# Side-chain choices in a minibinder against a Pectobacterium HicB-like antitoxin

The target was a Pectobacterium protein containing a HicB-like antitoxin domain, and the sequence used may cover only that domain. Its binding site combined a helix face, several strands and the neighbouring loops.

Target sequence: MMKYTICIHQAENGDHSGFVPDIAGCYFAGNSLEAAIADAYAAIDTHLVYQAEKGKAIPLAKDISEYINDDDCRNSYLTCIDIDIAKYTANAI

Starting minibinder, 89 residues: MTEKEQFIYRQAANFASLLEIVDDVRAIVESGKASEQTKRDFKSLLKQVKAREMRIDTMLKQLGGDVDEDRKLFQKFLKEIRAERKAQQ

The predicted pose of the binder on its target:
């Protein structure tokens, strides 16, 4: 299991959008907080499948404390989600 | 570069990372060889592009400067970053 930080912003219209700071270019959105979090799981899966296909190592997650003062996460909700990375690696048993 | 310009540059660099993936997956889909999972992944990536474009526009408005000039700067950086990364392929 890997704990990825996600940064979530709520727009004025009530939509939620966010990104995964440890996975470059990984974005997600939803029309509620719950929908945005569900989309984060799907977006991460898409990116990790892509990186595994390219033979790249699975991005390591930094601790959430690394992002509390990050300018790109300012005025955002920060949380962690658990990802089972075994399905993206060859050494899964 | 100023702090504002550095912020805009980082947003362009991160967006370019997504667009690289989109370009690669689009080529596979257009080749006619894509699996059903790859086709679903492509649709997901396009949704991420739309979502990020809306968020970037909101962030540029929140910078408090001239939104049109900041939008032009974002596009300039994006074009430069994408061209440089393609030259390194």
């Amino acid at each position: 299991m890997m704990k990825y930080t996600i940064c979530i912003h709520q727009a004025e219209n009530g939509d939620h959008s966010g990104f995964v700071p440890d996975i470059a270019g990984c974005y997600f959105a939803g029309n509620s907080l719950e929908a945005a979090i569900a989309d984060a799981y799907a977006a991460i899966d898409t990116h990790l499948v892509y990186q595994a296909e390219k033979g790249k190592a699975i991005p390591l997650a930094k601790d959430i404390s690394e992002y509390i003062n990050d300018d790109d996460c300012r005025n955002s909700y920060l949380t962690c989600i658990d990802i089972d990375i075994a399905k993206y690696t060859a050494n899964a048993i | 570069m100023t702090e504002k310009e550095q912020f805009i540059y980082r947003q362009a660099a991160n967006f370019a990372s997504l667009l690289e993936i989109v370009d690669d997956v689009r080529a596979i889909v257009e080749s006619g060889k894509a699996s059903e999972q790859t086709k679903r992944d492509f649709k997901s990536l396009l949704k991420q592009v739309k979502a990020r474009e809306m968020r970037i526009d909101t962030m540029l408005k929140q910078l408090g400067g001239d939104v049109d000039e900041d939008r032009k700067l974002f596009q300039k950086f994006l074009k430069e970053i994408r061209a440089e990364r393609k030259a390194q392929q």

The binder met this site with two helices. Helix 1 ran from target D72, past A24, G25 and Y27, to Y50 and K54 on the target's helix. Helix 2 ran back from target T46 and H47, across Y27, to H9 on a target strand.

All structures and binding effects described here were predicted by computation, and none was measured. Each variant was compared with its parent, the best design up to that point.

## The middle of both helices

The first variant, L45F+A51I, gave a large predicted loss. On helix 2, binder L45 had rested against target T46, while A51 had only grazed target A29. The variant could not be placed reliably on the target, so its contacts were unknown. Both mutations added bulk and may have crowded the interface, but neither was tried alone.

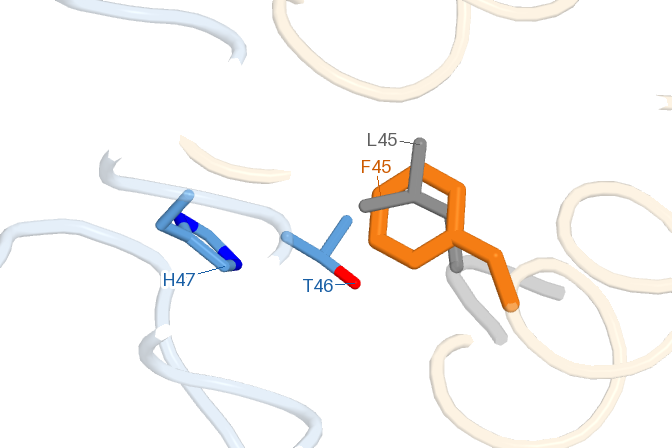
L45F is laid onto the parent's pose near target T46 and H47, with the old side chain gray, the new one orange and target residues blue. The close-ups each come from a single predicted structure, whose polar contacts are dashed; the discussion ignores those that don't recur across predictions.

Q11N+Q48V also brought a large predicted loss. Binder Q11, on helix 1, had hydrogen-bonded to target D72. Binder Q48, on helix 2, had lain against target Y27 and hydrogen-bonded to its backbone and to target H47. No dependable pose emerged for the variant. Asparagine has less reach than glutamine and a valine side chain cannot form hydrogen bonds, so either mutation could have been responsible.

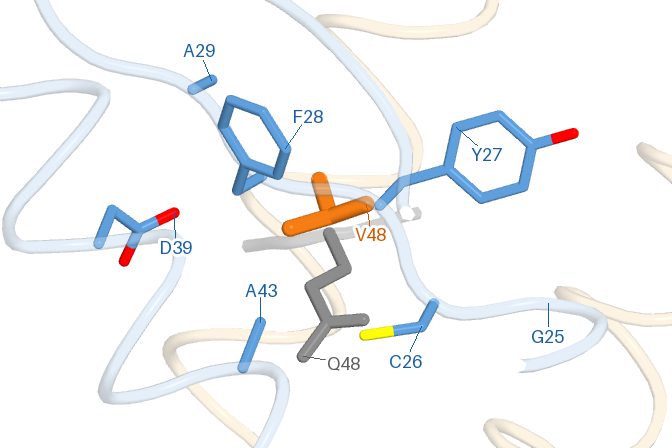
Q48V is shown with target G25 through A29, D39 and A43.

## Helix 1 beside target Y27 and Y50

With L18M+I21Y, the result was a large predicted loss. In the parent, binder L18 covered target G25 and Y27, and binder I21 leaned on the ring of target Y50. Replacing these branched side chains with a flexible methionine and a bulky tyrosine left the binding mode uncertain, and this variant alone could not separate their effects.

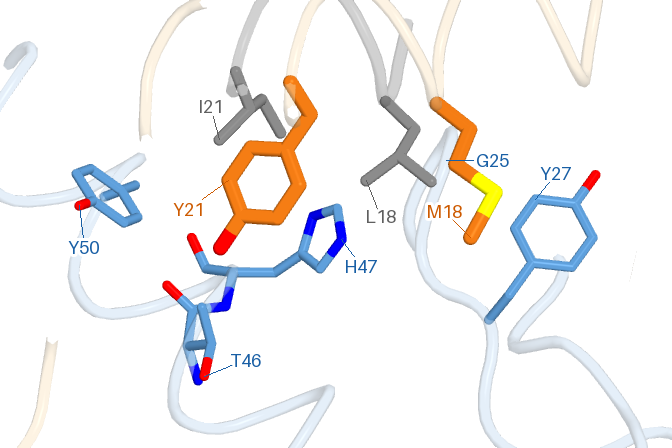
L18M+I21Y is shown with target G25, Y27, T46, H47 and Y50.

A large predicted loss followed S17A+D24I as well. Binder S17 had sat against target A24. Binder D24 had packed against target Y50, hydrogen-bonded to it and formed a salt bridge with target K54. The variant had no trustworthy pose. Removing the carboxylate seemed the likelier cause, since isoleucine can make neither polar interaction, although S17A may have contributed.

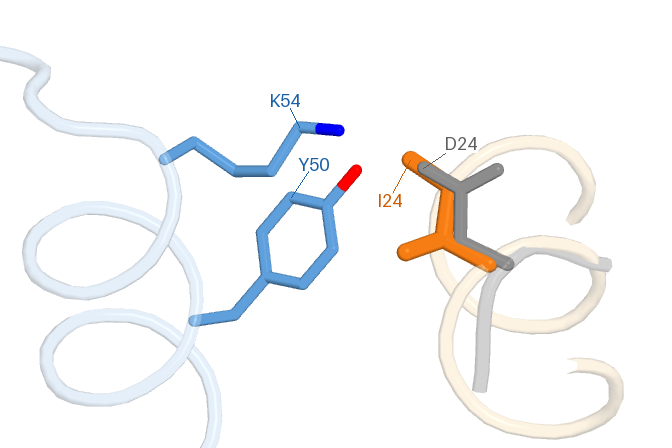
D24I is laid onto the parent's pose beside target Y50 and K54.

I21Y on its own produced a large predicted loss. The isoleucine had packed against target Y50, whereas the tyrosine variant could not be positioned with confidence, perhaps because there was too little room for another ring. This mutation was enough to account for the outcome of L18M+I21Y, leaving the effect of L18M unknown.

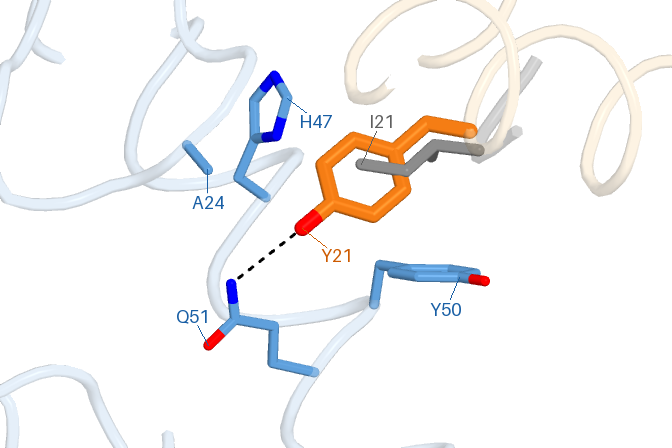
I21Y is shown with target A24, H47, Y50 and Q51.

## The target strands around H9 and Y27

R55K, on helix 2, led to a predicted loss. The arginine had packed against target H9 and hydrogen-bonded to it, but the lysine only brushed target H9 and S17. The backbone hydrogen bonds from binder N14 and F15 to target Y27 also disappeared. Because both side chains are positive, the difference probably lay in how much of the strand surface each engaged.

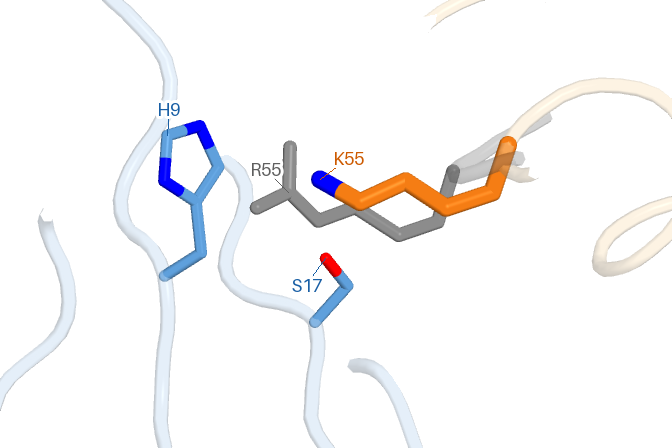
R55K is shown with target H9 and S17.

For L18Y, on helix 1, the predicted loss was large. Leucine had fitted against target G25 and Y27, and no reliable complex was obtained with tyrosine. A glycine lets a partner come close to the target's backbone, so a longer, rigid ring with a polar tip may have had nowhere to go.

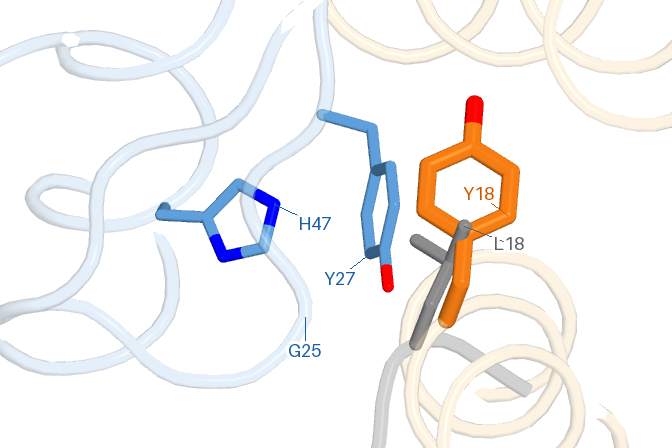
L18Y is shown with target G25, Y27 and H47.

R52M, on helix 2, gave a predicted gain and became the parent. Methionine packed against target Y27 as arginine had, but without placing a charge there. Nearby, binder R55 left target H9, settled against target F19 and Y27, and hydrogen-bonded to the backbone of target D72. Binder N14 lost its backbone hydrogen bond to target Y27. The benefit may have come from giving position 55 room to reach the aromatic surface.

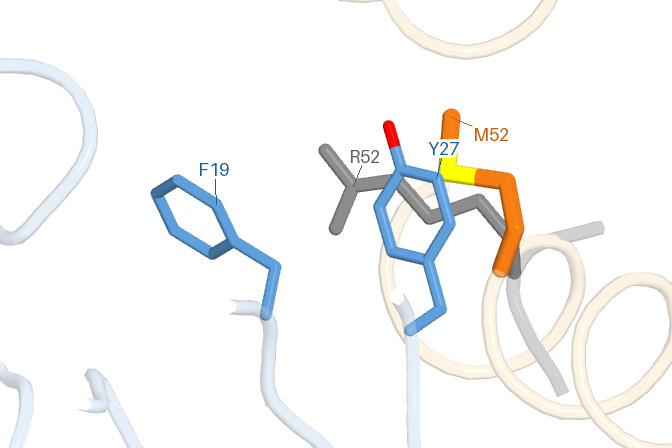
R52M is shown with target F19 and Y27.

## The target helix from D45 to K54

D24F, on helix 1 of the new parent, caused a large predicted loss. Phenylalanine could supply neither the aspartate's hydrogen bond to target Y50 nor its salt bridge with target K54, and the variant's pose was unresolved. Together with the variant containing D24I, this suggested that hydrophobic bulk was a poor substitute for those polar contacts, even next to an aromatic ring.

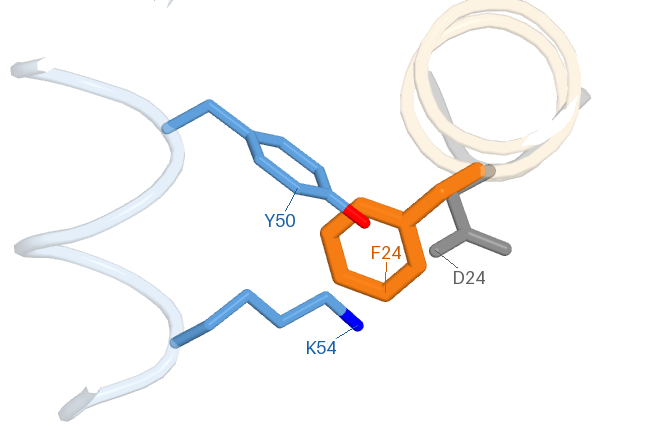
D24F is laid onto the parent's pose beside target Y50 and K54.

D41I, on helix 2, delivered a large predicted gain and was carried forward with R52M. The aspartate had touched target T46 while holding its negative charge close to target D45 and E53. Isoleucine kept the contact with target T46 and extended it to V49. Binder Q37 now lay against target V49 and hydrogen-bonded to target E53, and binder Q48 added a hydrogen bond to the backbone of target A43, although binder T58 lost contact with target H9. The mutation probably both relieved charge repulsion and covered a small nonpolar patch between the acidic residues.

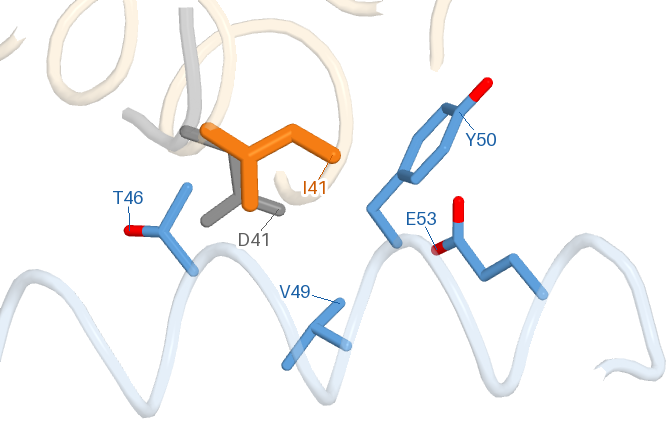
D41I is shown with target T46, V49, Y50 and E53.

## Helix 1 along the target loops

F15I left predicted binding about the same, and the parent was retained. Binder F15 had engaged target Y27 through a backbone hydrogen bond, whereas isoleucine packed against that residue. Binder A51 also gained contact with target A29, and binder R55 with target G18. The added packing brought no clear advantage, possibly because it only offset the lost bond.

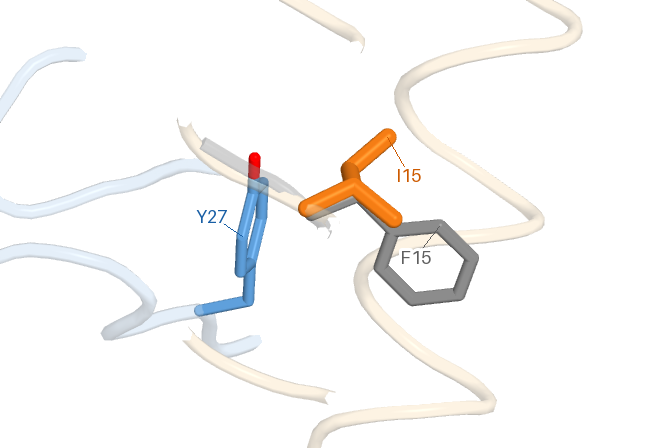
F15I is shown with target Y27.

N14Y came out as a predicted loss. In this parent, the asparagine hydrogen-bonded to the backbone of target G25 and to target Y27, against which it also packed. Tyrosine instead contacted target D72 and hydrogen-bonded there. The binder also lost the F15 backbone bond to target Y27, the S17 contact with target A24 and the Q48 bond to target A43. A short polar side chain seemed better suited to holding helix 1 close to this loop.

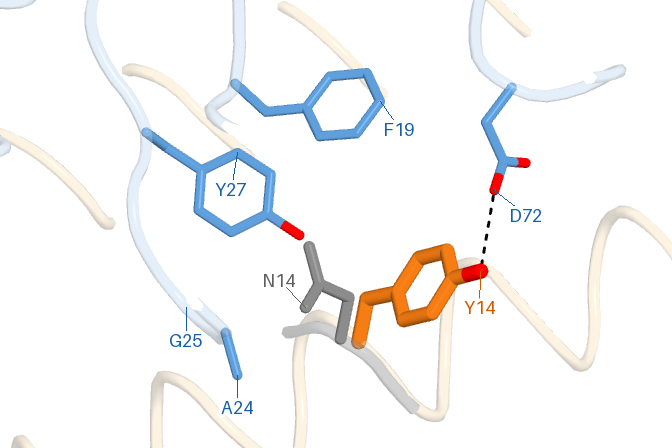
N14Y is shown with target F19, A24, G25, Y27 and D72.

S17Y made no appreciable predicted difference and was not kept. Serine and tyrosine both rested against target A24. The much larger ring found no additional partner, which suggested that this binder position had room to spare but little to gain from filling it.

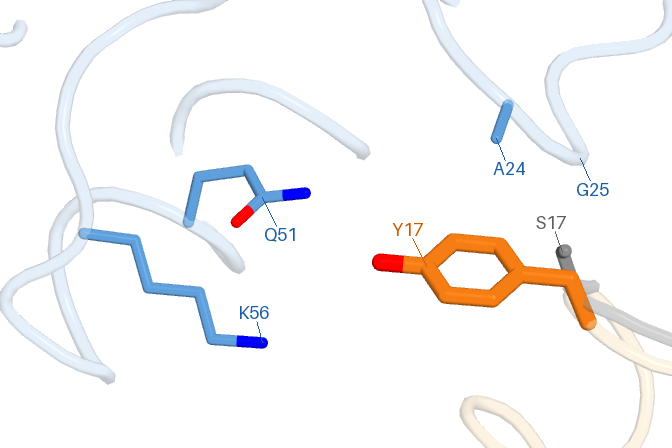
S17Y is shown with target A24, G25, Q51 and K56.

## Packing near target V49 and Y50

I41H resulted in a predicted loss. Histidine preserved the isoleucine's packing on target T46 and V49 and even added a hydrogen bond to target D45. However, binder Q37 lost its contacts with target V49 and E53, and binder F15 lost its backbone bond to target Y27. With aspartate and histidine both ranking below isoleucine, this position appeared to favor an aliphatic side chain over a polar one.

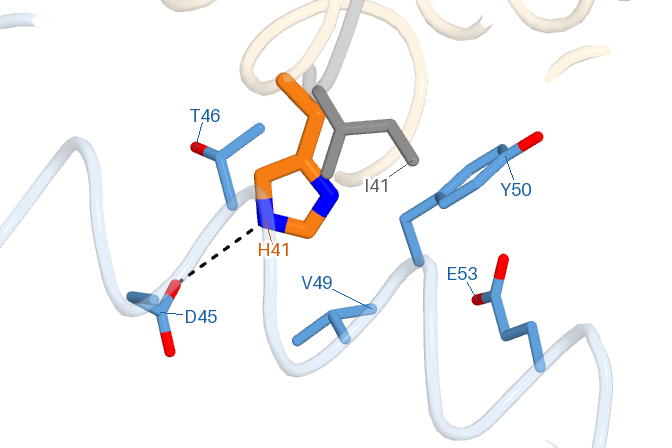
I41H is shown with target D45, T46, V49, Y50 and E53.

A predicted loss also accompanied L18F+I21V. Both positions kept their partners, with binder F18 on target G25 and Y27 and binder V21 on target Y50. Binder N14, however, lost its hold on target G25 and Y27. New contacts from binder Q37, A51 and R55 to target E53, A29 and S17, respectively, did not compensate. The larger ring may have displaced helix 1, or valine may have covered target Y50 less fully, but the mutations were not separated.

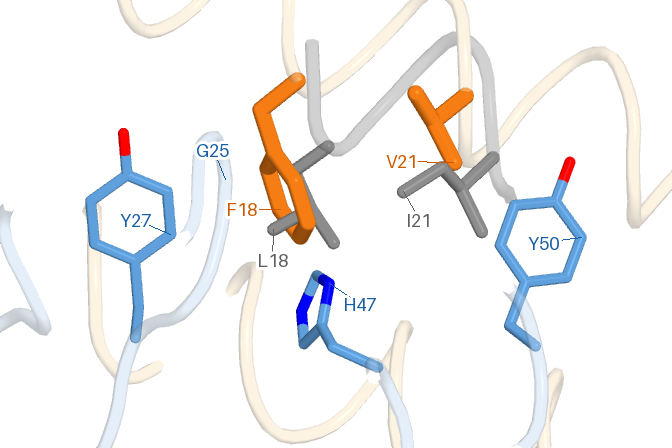
L18F+I21V is shown with target G25, Y27, H47 and Y50.

## Helix 2 over the target strands

M52G+R55L yielded a predicted gain, and both mutations were kept. Glycine gave up nearly all of the methionine's contact with target Y27. Leucine lost the arginine's hydrogen bond to the backbone of target D72, but it stayed on target F19 and Y27, spread onto H9, S17 and G18, and made a backbone hydrogen bond to target S17. In addition, binder F15 packed against target Y27, binder M59 reached target F19, and binder Q62 hydrogen-bonded to target H9.

Glycine usually destabilizes a helix, but here the missing side chain may have let leucine and its neighbours lie closer to the strands. That reading would also fit R52M, although neither mutation in this pair could be credited alone.

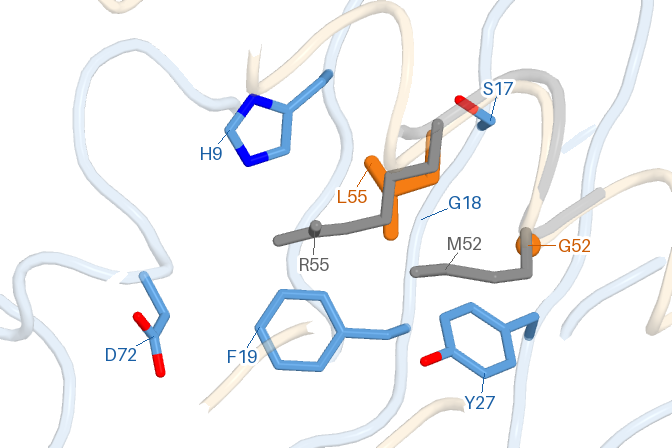
M52G+R55L is shown with target H9, S17, G18, F19, Y27 and D72.

## The interface as a whole

The best design carried D41I+R52G+R55L relative to the start. It showed a large predicted gain overall, and its interface was modelled with confidence.

Final sequence: MTEKEQFIYRQAANFASLLEIVDDVRAIVESGKASEQTKRIFKSLLKQVKAGEMLIDTMLKQLGGDVDEDRKLFQKFLKEIRAERKAQQ

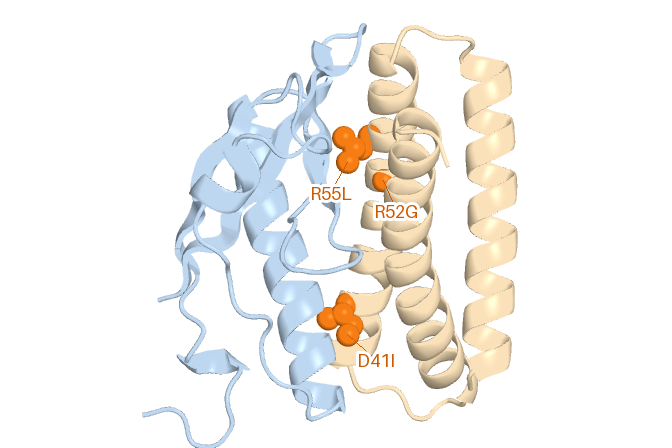
The whole final complex is shown with the target in pale blue, the binder in pale orange and the side chains that differ from the start as orange spheres.

The predictions favored a binder that surrounded target Y27, using N14, F15 and L18 from helix 1 and Q48, A51 and L55 from helix 2. They favored medium-sized aliphatic side chains at the main packing positions: L18 over target G25 and Y27, I21 on target Y50, I41 on target T46 and V49, and L55 across the strands when paired with G52. Polar side chains were preferred where they had specific partners, notably binder N14 at target G25 and Y27 and binder D24 at target Y50 and K54. The case for retaining binder Q11, L45, Q48 and A51 rested on their contacts and on paired mutations only.

Binder positions 15 and 17 tolerated isoleucine and tyrosine, respectively, without benefit. The predictions argued against aromatic rings at binder positions 14, 18, 21 and 24, against lysine at 55, and against histidine or a negative charge at 41, where the target's nonpolar patch was flanked by its acidic D45 and E53.